The chemical problem at this site is a mixed surface. The target, a putative pre-16S rRNA nuclease from Bacteroidales, presents aliphatic side chains on loops and helices, interspersed with charged groups and exposed backbone. A binder has to cover the greasy parts while accommodating polar atoms that would otherwise meet water. All structures here are computed, and every binding label rests on those predictions rather than on measurement.

Target sequence: MGRIVALDIGRKRTGVAATDILRITPNGLGYQPTGSVADWLKAYAEWEPVDLIVIGKPTQVDGSDSESVKYIEPVVNRLQKILPDIEIVRHDERFTTVLAHRAMIEGGLSKMKRREKGLADEVSAVIILQGFMESRFYQEKYR

Starting minibinder, 75 residues: REELIRKFFREFLAGLPDSPSNRKYAKAVIETVRDGGTSEEFIKRYRKDFSAKQLVQAPIALRSLRKRLAEALAQ

A model of the two together, with the target as the first chain:
């Protein structure tokens, strides 16, 4: 059984999260530069079994695509080329930013600490992964 | 129930970078699951013991562990 890896792809930084082998918990793995995150994941997958990549799909409230598609699609295309055997799934993340902010407040972080470079990106990736693992799609297909 | 908690502890710990800090963190998280403690109680108790990254992720880990434990016990 391989890990599930989630990416919160941003313009400059991509937050990263992965499950344990038994897919019990989503765990943050920091962030990577968006320009090289696909190559990082290929290197990671050489040492850790990875079965699935979950990438946030930031849609508008009305369901239309957001402007973030411009920097997400190149990463997806690169991943498909260098990791053709690992399935990529898109997961709706319309409320991930709010949930990441809430998680940081719940963790007791000051306003200044919440601005720490890459922390919000990493937390967002964990929330994407958590939401995916709780989704009906995941429960029906992979559980 | 205790057997499942020990299994979940081993896997949760294995999913974190190997360090004394993460070992203490994983132990605190799993003890909180065992005792039925809340995320708020965890943060209040451990605010000064763990990093910002650990404290932000603890409520998420607790939720996932509780949910998976409940699912396993229902089988």
């Amino acid at each position: 059984m391989g890990r599930i890896v989630a990416l919160d792809i941003g313009r400059k930084r991509t937050g990263v999260a992965a499950t344990d082998i038994l897919r019990i918990t989503p765990n943050g793995l920091g962030y990577q530069p968006t320009g090289s995150v696909a190559d990082w994941l290929k290197a990671y997958a050489e040492w850790e079994p990875v079965d699935l990549i979950v990438i946030g799909k930031p849609t508008q409230v009305d369901g239309s695509d957001s402007e973030s598609v411009k920097y997400i699609e190149p990463v997806v295309n690169r991943l498909q080329k260098i990791l053709p055997d690992i399935e990529i799934v898109r997961h709706d993340e319309r409320f991930t930013t709010v949930l990441a902010h809430r998680a940081m407040i719940e963790g007791g972080l000051s306003k200044m600490k919440r601005r720490e470079k890459g922390l919000a990106d990493e937390v967002s990736a964990v929330i994407i992964l958590q939401g995916f693992m709780e989704s009906r799609f995941y429960q029906e297909k992979y559980r | 129930r205790e057997e499942l908690i020990r299994k979940f502890f081993r896997e949760f710990l294995a999913g974190l970078p190997d360090s004394p800090s993460n070992r203490k963190y994983a132990k605190a998280v799993i003890e909180t699951v065992r005792d039925g403690g809340t995320s708020e109680e965890f943060i209040k108790r451990y605010r000064k013991d763990f990093s910002a990254k650990q404290l932000v992720q603890a409520p998420i880990a607790l939720r996932s562990l509780r949910k998976r434990l409940a699912e396993a016990l229902a089988q």

Each round is compared with the reference, the best design so far, initially the starting sequence. Substitutions are always in the binder.

## Round 1

For p.Phe12Tyr/p.Arg63Leu, the predicted effect on binding is strongly unfavorable. In the reference, Phe12 in helix 1 rests on target Thr25, and Arg63 in helix 4 pairs with target Glu134. The variant has no reliable pose; the added hydroxyl, the lost charge or both could be responsible.

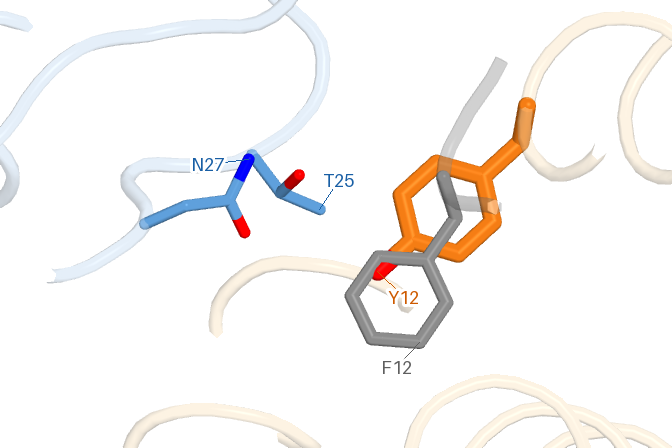
p.Phe12Tyr overlaid on the reference pose near target Thr25 and Asn27, with the old side chain gray, the new one orange and target residues blue. Throughout, dashed lines are the polar contacts of just the one model drawn; the description keeps to bonds found in a majority of the models.

## Round 2

The consequence of p.Val56Ile for modelled complex formation is a loss. Val56 in helix 4 nestles among target Ala103, Met104, Leu109 and Val123. The variant cannot be placed confidently, suggesting that this hydrophobic pocket has little room for another carbon.

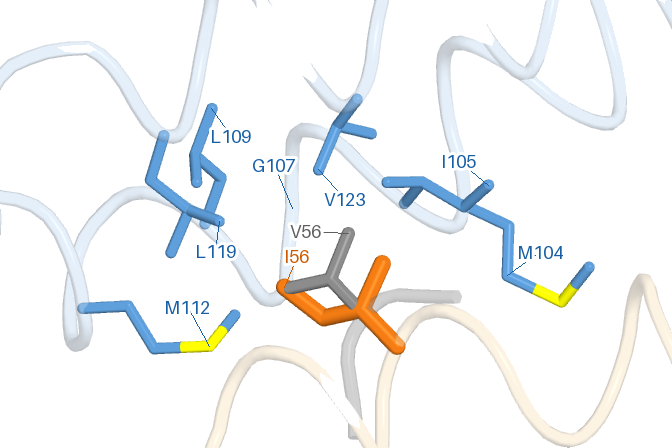
p.Val56Ile among target Met104, Leu109 and Val123.

## Round 3

When p.Glu11Asp/p.Arg68Pro enters the reference, predicted binding declines. Glu11 in helix 1 lies near target Asp20, while Arg68 in helix 4 hydrogen-bonds to the backbone of target Arg23. No dependable pose emerges. Aspartate keeps the like charge, and proline removes a donor and may distort the helix.

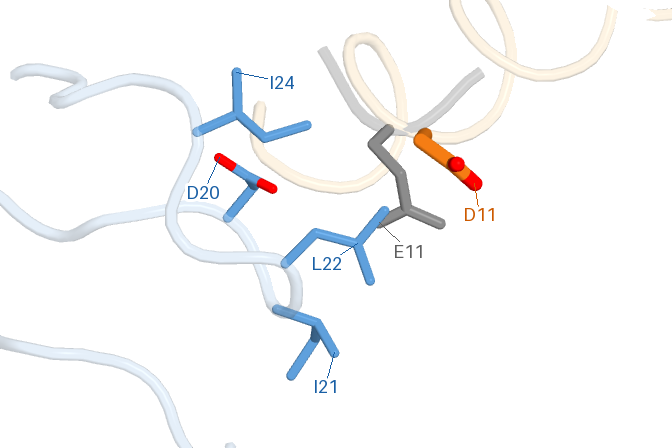
p.Glu11Asp beside target Asp20, Leu22 and Ile24.

## Round 4

With p.Gln57Lys, computed association is heavily disfavored. Gln57 in helix 4 hydrogen-bonds to the target's Gly28 backbone and to its Glu122. The variant's placement is uncertain; lysine probably cannot reproduce the amide's bonding geometry, despite the nearby acid.

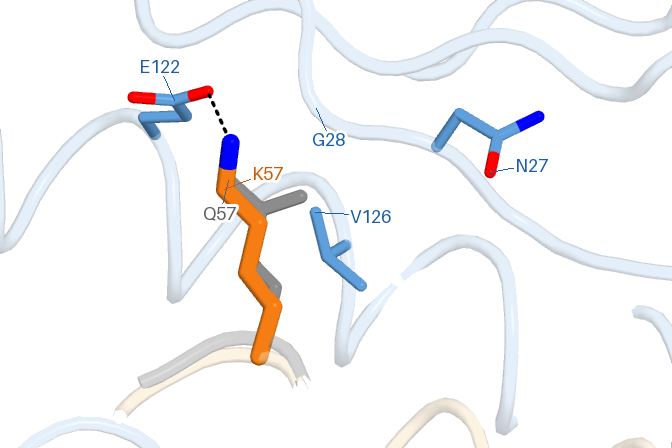
p.Gln57Lys near target Gly28, Glu122 and Val126.

## Round 5

The predicted binding call on p.Ile60Glu/p.Leu65Val is strongly unfavorable. From helix 4, Ile60 covers target Val126 and Leu65 meets target Thr25. With no trustworthy pose, a buried carboxylate and a shortened hydrophobic contact are both plausible causes.

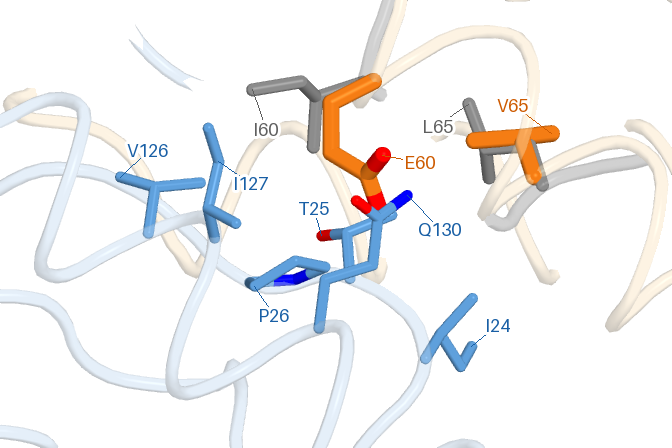
p.Ile60Glu/p.Leu65Val overlaid on the reference pose near target Thr25 and Val126.

## Round 6

The substitution p.Glu11Ser brings a large gain in modelled complex formation. Glu11 leans on target Leu22 and Ile24 but holds its charge close to target Asp20. Ser11 instead hydrogen-bonds to that aspartate and to the target's Leu22 backbone. A small hydroxyl apparently fits this loop while relieving repulsion. The variant becomes the reference.

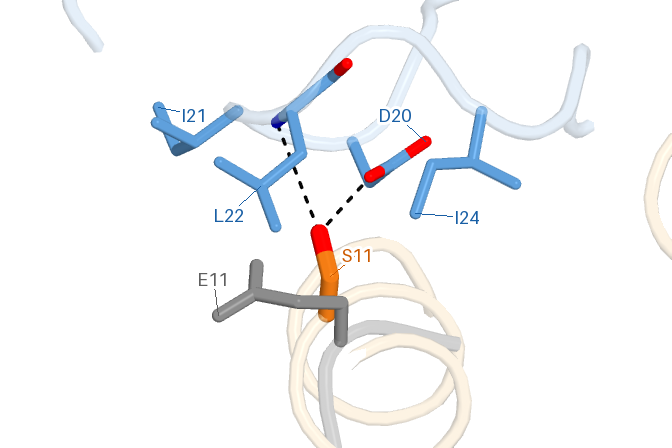
p.Glu11Ser beside target Asp20, Leu22 and Ile24.

## Round 7

When p.Ala14Lys/p.Ser64Ala is introduced, predicted binding improves. In helix 1, Ala14 only grazes target Arg3, whereas Lys14 hydrogen-bonds to it through the binder's backbone. In helix 4, Ala64 keeps serine's contact with target Thr25, and Ile60 now reaches target Pro26. Either substitution could matter, and both are carried forward.

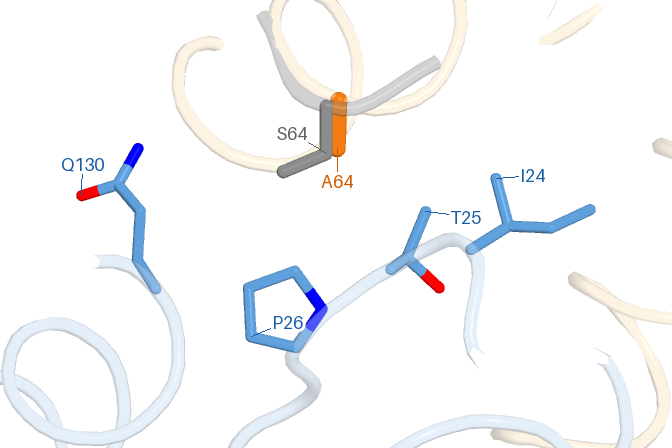
p.Ser64Ala near target Thr25, Pro26 and Gln130.

## Round 8

For the binder carrying p.Lys67Arg/p.Glu71Pro, predicted association is strongly disfavored. Arg67 lies against target Glu134, which lysine hardly reaches, but Pro71 gives up glutamate's salt bridge to target Arg143. That loss, or proline's strain on helix 4, may outweigh the added contact.

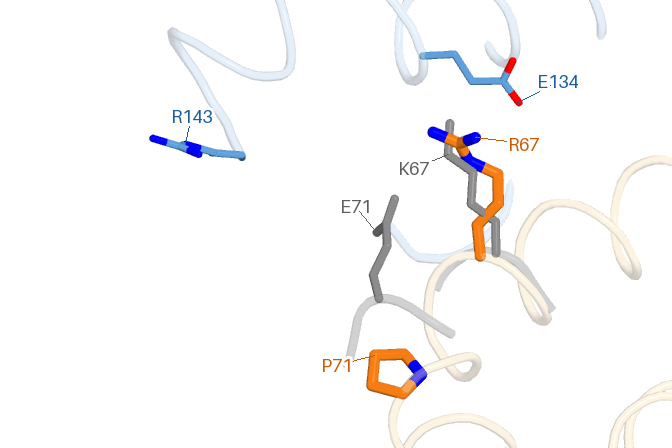
p.Lys67Arg/p.Glu71Pro with target Glu134 and Arg143.

## Round 9

Evaluated for predicted binding, p.Ser11Lys is highly unfavorable. It removes the hydroxyl that bonds to target Asp20 and Leu22, and no reliable pose remains. An opposite charge seems insufficient when it comes on a long side chain.

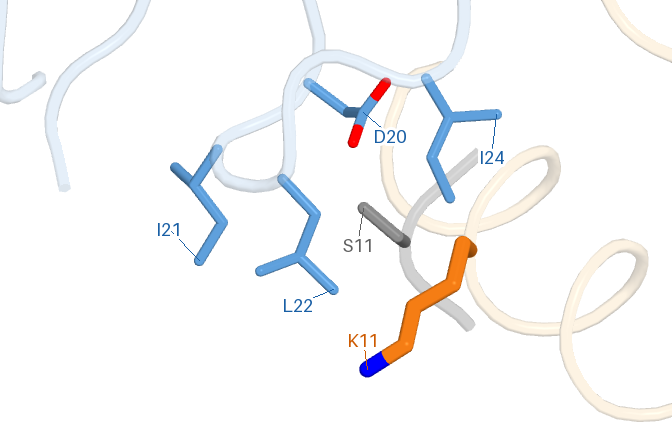
p.Ser11Lys beside target Asp20 and Leu22.

## Round 10

The pair p.Phe12Ser/p.Gly15Lys means a large loss in computed complex formation. In helix 1, Phe12 covers target Thr25, and Gly15 skims target Arg3, Asp20 and Asn27. The variant has no dependable placement; losing the ring or crowding the glycine site could explain this.

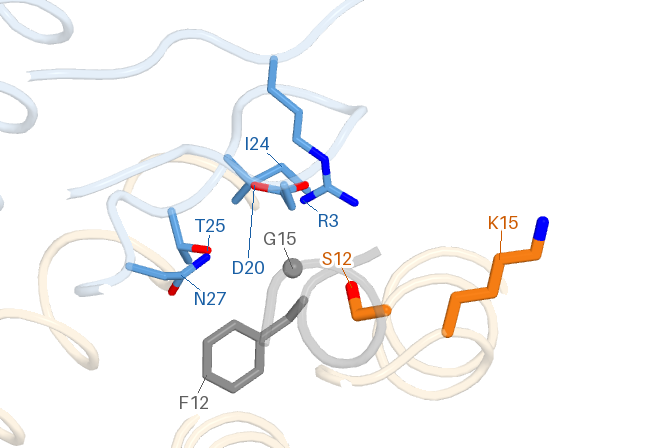
p.Phe12Ser/p.Gly15Lys overlaid on the reference pose near target Arg3, Asp20, Thr25 and Asn27.

## Round 11

With p.Ser11Arg in place, predicted binding declines steeply. Serine's hydrogen bonds to the target loop are again forfeited, and the pose is uncertain. Alongside lysine and glutamate, this suggests that long side chains fit poorly here, whichever charge they carry.

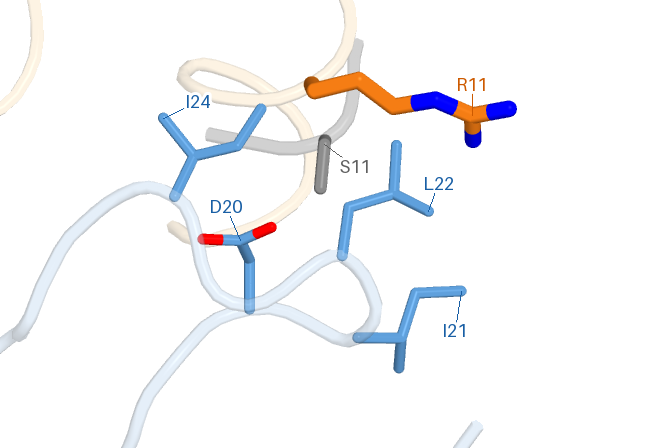
p.Ser11Arg beside target Asp20 and Leu22.

## Round 12

For p.Ala52Gly, modelled association is on par with the reference. Contact from this helix 4 position to target Leu109 fades, while binder Lys53 picks up target Leu119. The methyl group appears dispensable, but the reference keeps alanine.

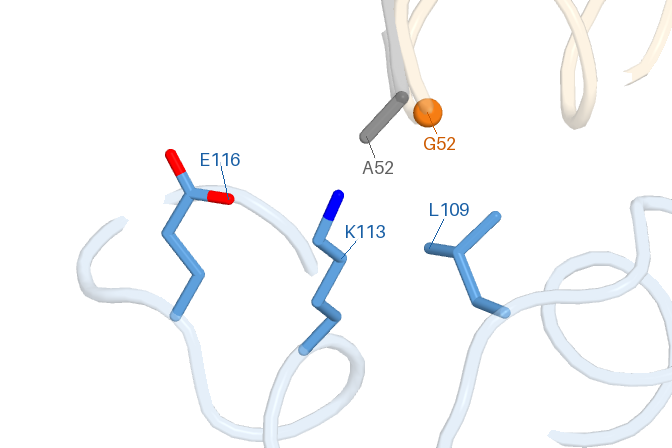
p.Ala52Gly near target Leu109, Lys113 and Glu116.

## Round 13

On its own, p.Arg63Leu receives a strongly unfavorable binding prediction. The salt bridge to target Glu134 disappears, and Leu63 merely brushes target Gln130. Binder Lys53 gains contact with target Leu119, which apparently cannot replace the charge pairing.

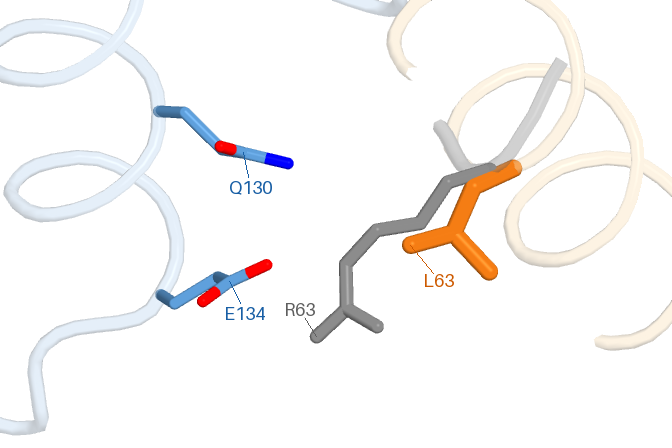
p.Arg63Leu with target Gln130 and Glu134.

## Round 14

The consequence of p.Pro17Leu/p.Gln57Ile for predicted complex formation is a large loss. The reference's loop residue Pro17 rests on target Leu29, and its Gln57 bonds to target Gly28 and Glu122. No convincing pose results. Losing the amide fits round 4, although the loop substitution may contribute.

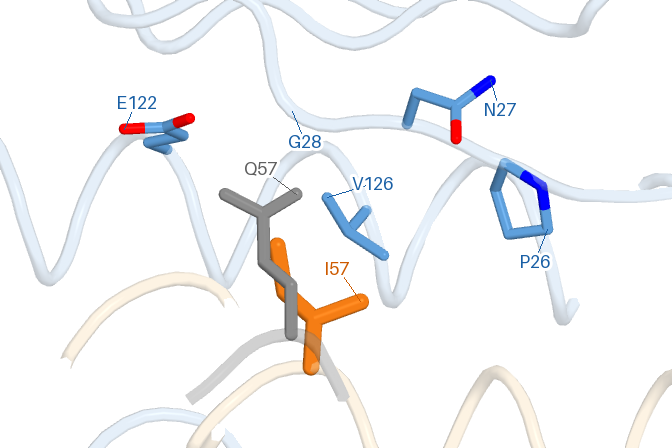
p.Gln57Ile near target Gly28, Glu122 and Val126.

## Round 15

When p.Pro59His is introduced, computed binding declines. This helix 4 position exchanges contact with target Glu106 for target Ala103. Binder Val56 loses that alanine and binder Ala52 loses target Leu109, although binder Lys53 gains packing against target Leu119 and Glu122. The larger ring may unseat its hydrophobic neighbors.

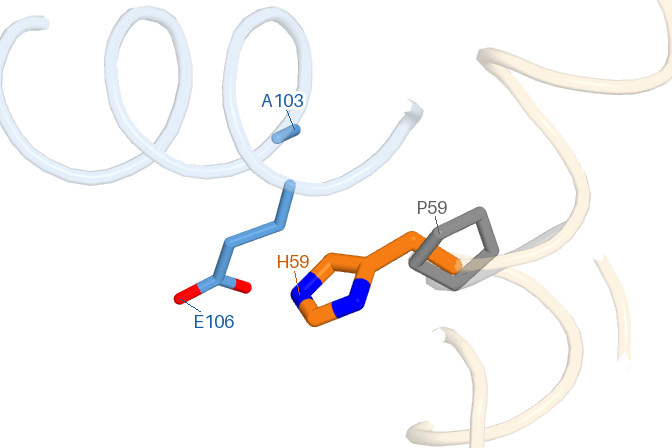
p.Pro59His with target Ala103 and Glu106.

## Round 16

With p.Gln57Arg/p.Leu65Ala, expected association is heavily disfavored. The binder gives up the amide that bonds to target Gly28 and Glu122, and the leucine that covers target Ile24 and Thr25. The pose is unreliable, and either removal could account for the result.

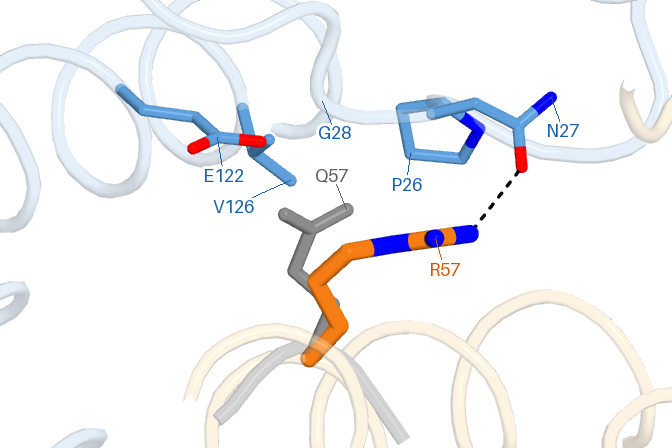
p.Gln57Arg near target Gly28, Glu122 and Val126.

## Round 17

The predicted binding call on p.Gly15His/p.Ala64Asn is strongly unfavorable. Where glycine makes little contact, His15 hydrogen-bonds to the target's Arg3 and its Ala18 and Thr19 backbone. Asn64 adds bonds to target Thr25 and Gln130. However, binder Pro17 leaves target Leu29, binder Leu65 leaves target Thr25, and binder Gln57 loses its bond to target Glu122. The added bulk may displace better contacts.

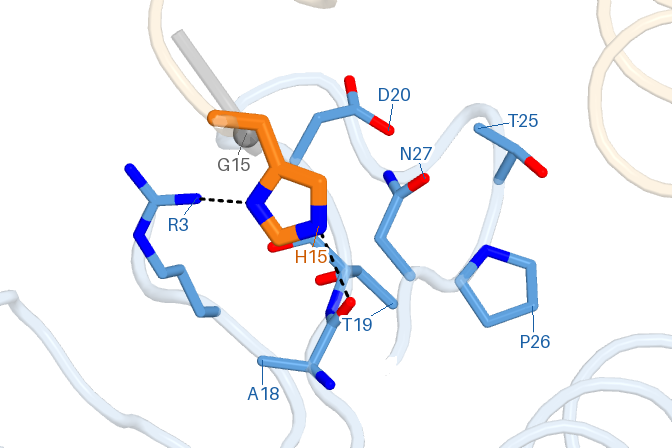
p.Gly15His among target Arg3, Ala18, Thr19, Asp20 and Asn27.

## Round 18

The pair p.Lys53Ser/p.Ala72Glu brings a gain in modelled complex formation. In helix 4, Ser53 replaces lysine's salt bridge to target Glu122 with a hydrogen bond, while position 72 has no lasting target contact before or after. Binder Arg63 switches from target Glu134 to Glu106, and binder Gln57 loses its bond to target Glu122. These exchanges do not clearly explain the gain. Both substitutions are kept.

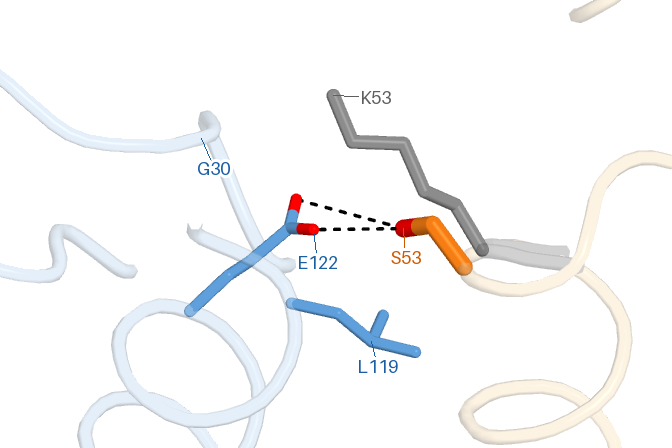
p.Lys53Ser near target Gly30, Leu119 and Glu122.

## What the predictions favor

The best design carries p.Glu11Ser/p.Ala14Lys/p.Lys53Ser/p.Ser64Ala/p.Ala72Glu. Its interface is confidently modelled, and its predicted binding ranks far above the start.

Final sequence: REELIRKFFRSFLKGLPDSPSNRKYAKAVIETVRDGGTSEEFIKRYRKDFSASQLVQAPIALRALRKRLAEELAQ

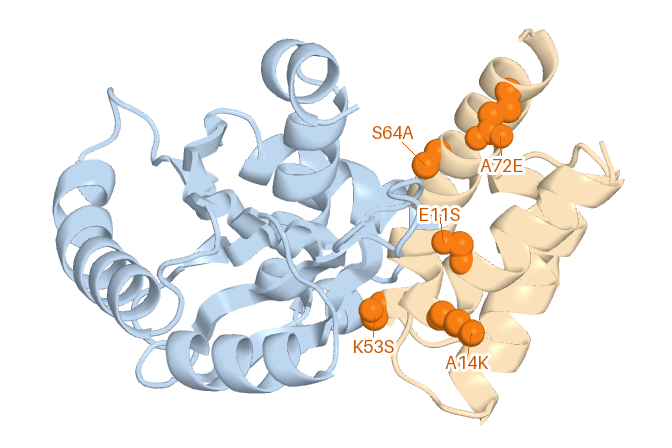
The whole final complex, with the target pale blue, the binder pale orange and side chains that differ from the start as orange spheres.

The predictions favor a binder that grips the target's Asp20 to Thr25 loop with helices 1 and 4. The clearest preference is for a small, neutral hydrogen-bonding residue, serine, at binder position 11. Around it, binder Phe8, Phe12, Ala64 and Leu65 cover target Ile24 and Thr25, and binder Arg68 bonds to the loop's backbone, though their individual contributions are not isolated.

Along helix 4, the models prefer valine at 56 for the hydrophobic pocket, glutamine at 57 for the target's Gly28 backbone, compact proline at 59, and arginine at 63 within reach of a target glutamate. Paired substitutions give weaker support for binder Ile60 against target Val126 and binder Glu71 opposite target Arg143.

The predictions argue against long charged side chains at binder position 11, extra bulk at 56 or 59, and removal of the amide at 57 or the charge at 63. Less certainly, they disfavor large residues at 15 and prolines late in helix 4. Added contacts appear to help only when the surrounding fit survives.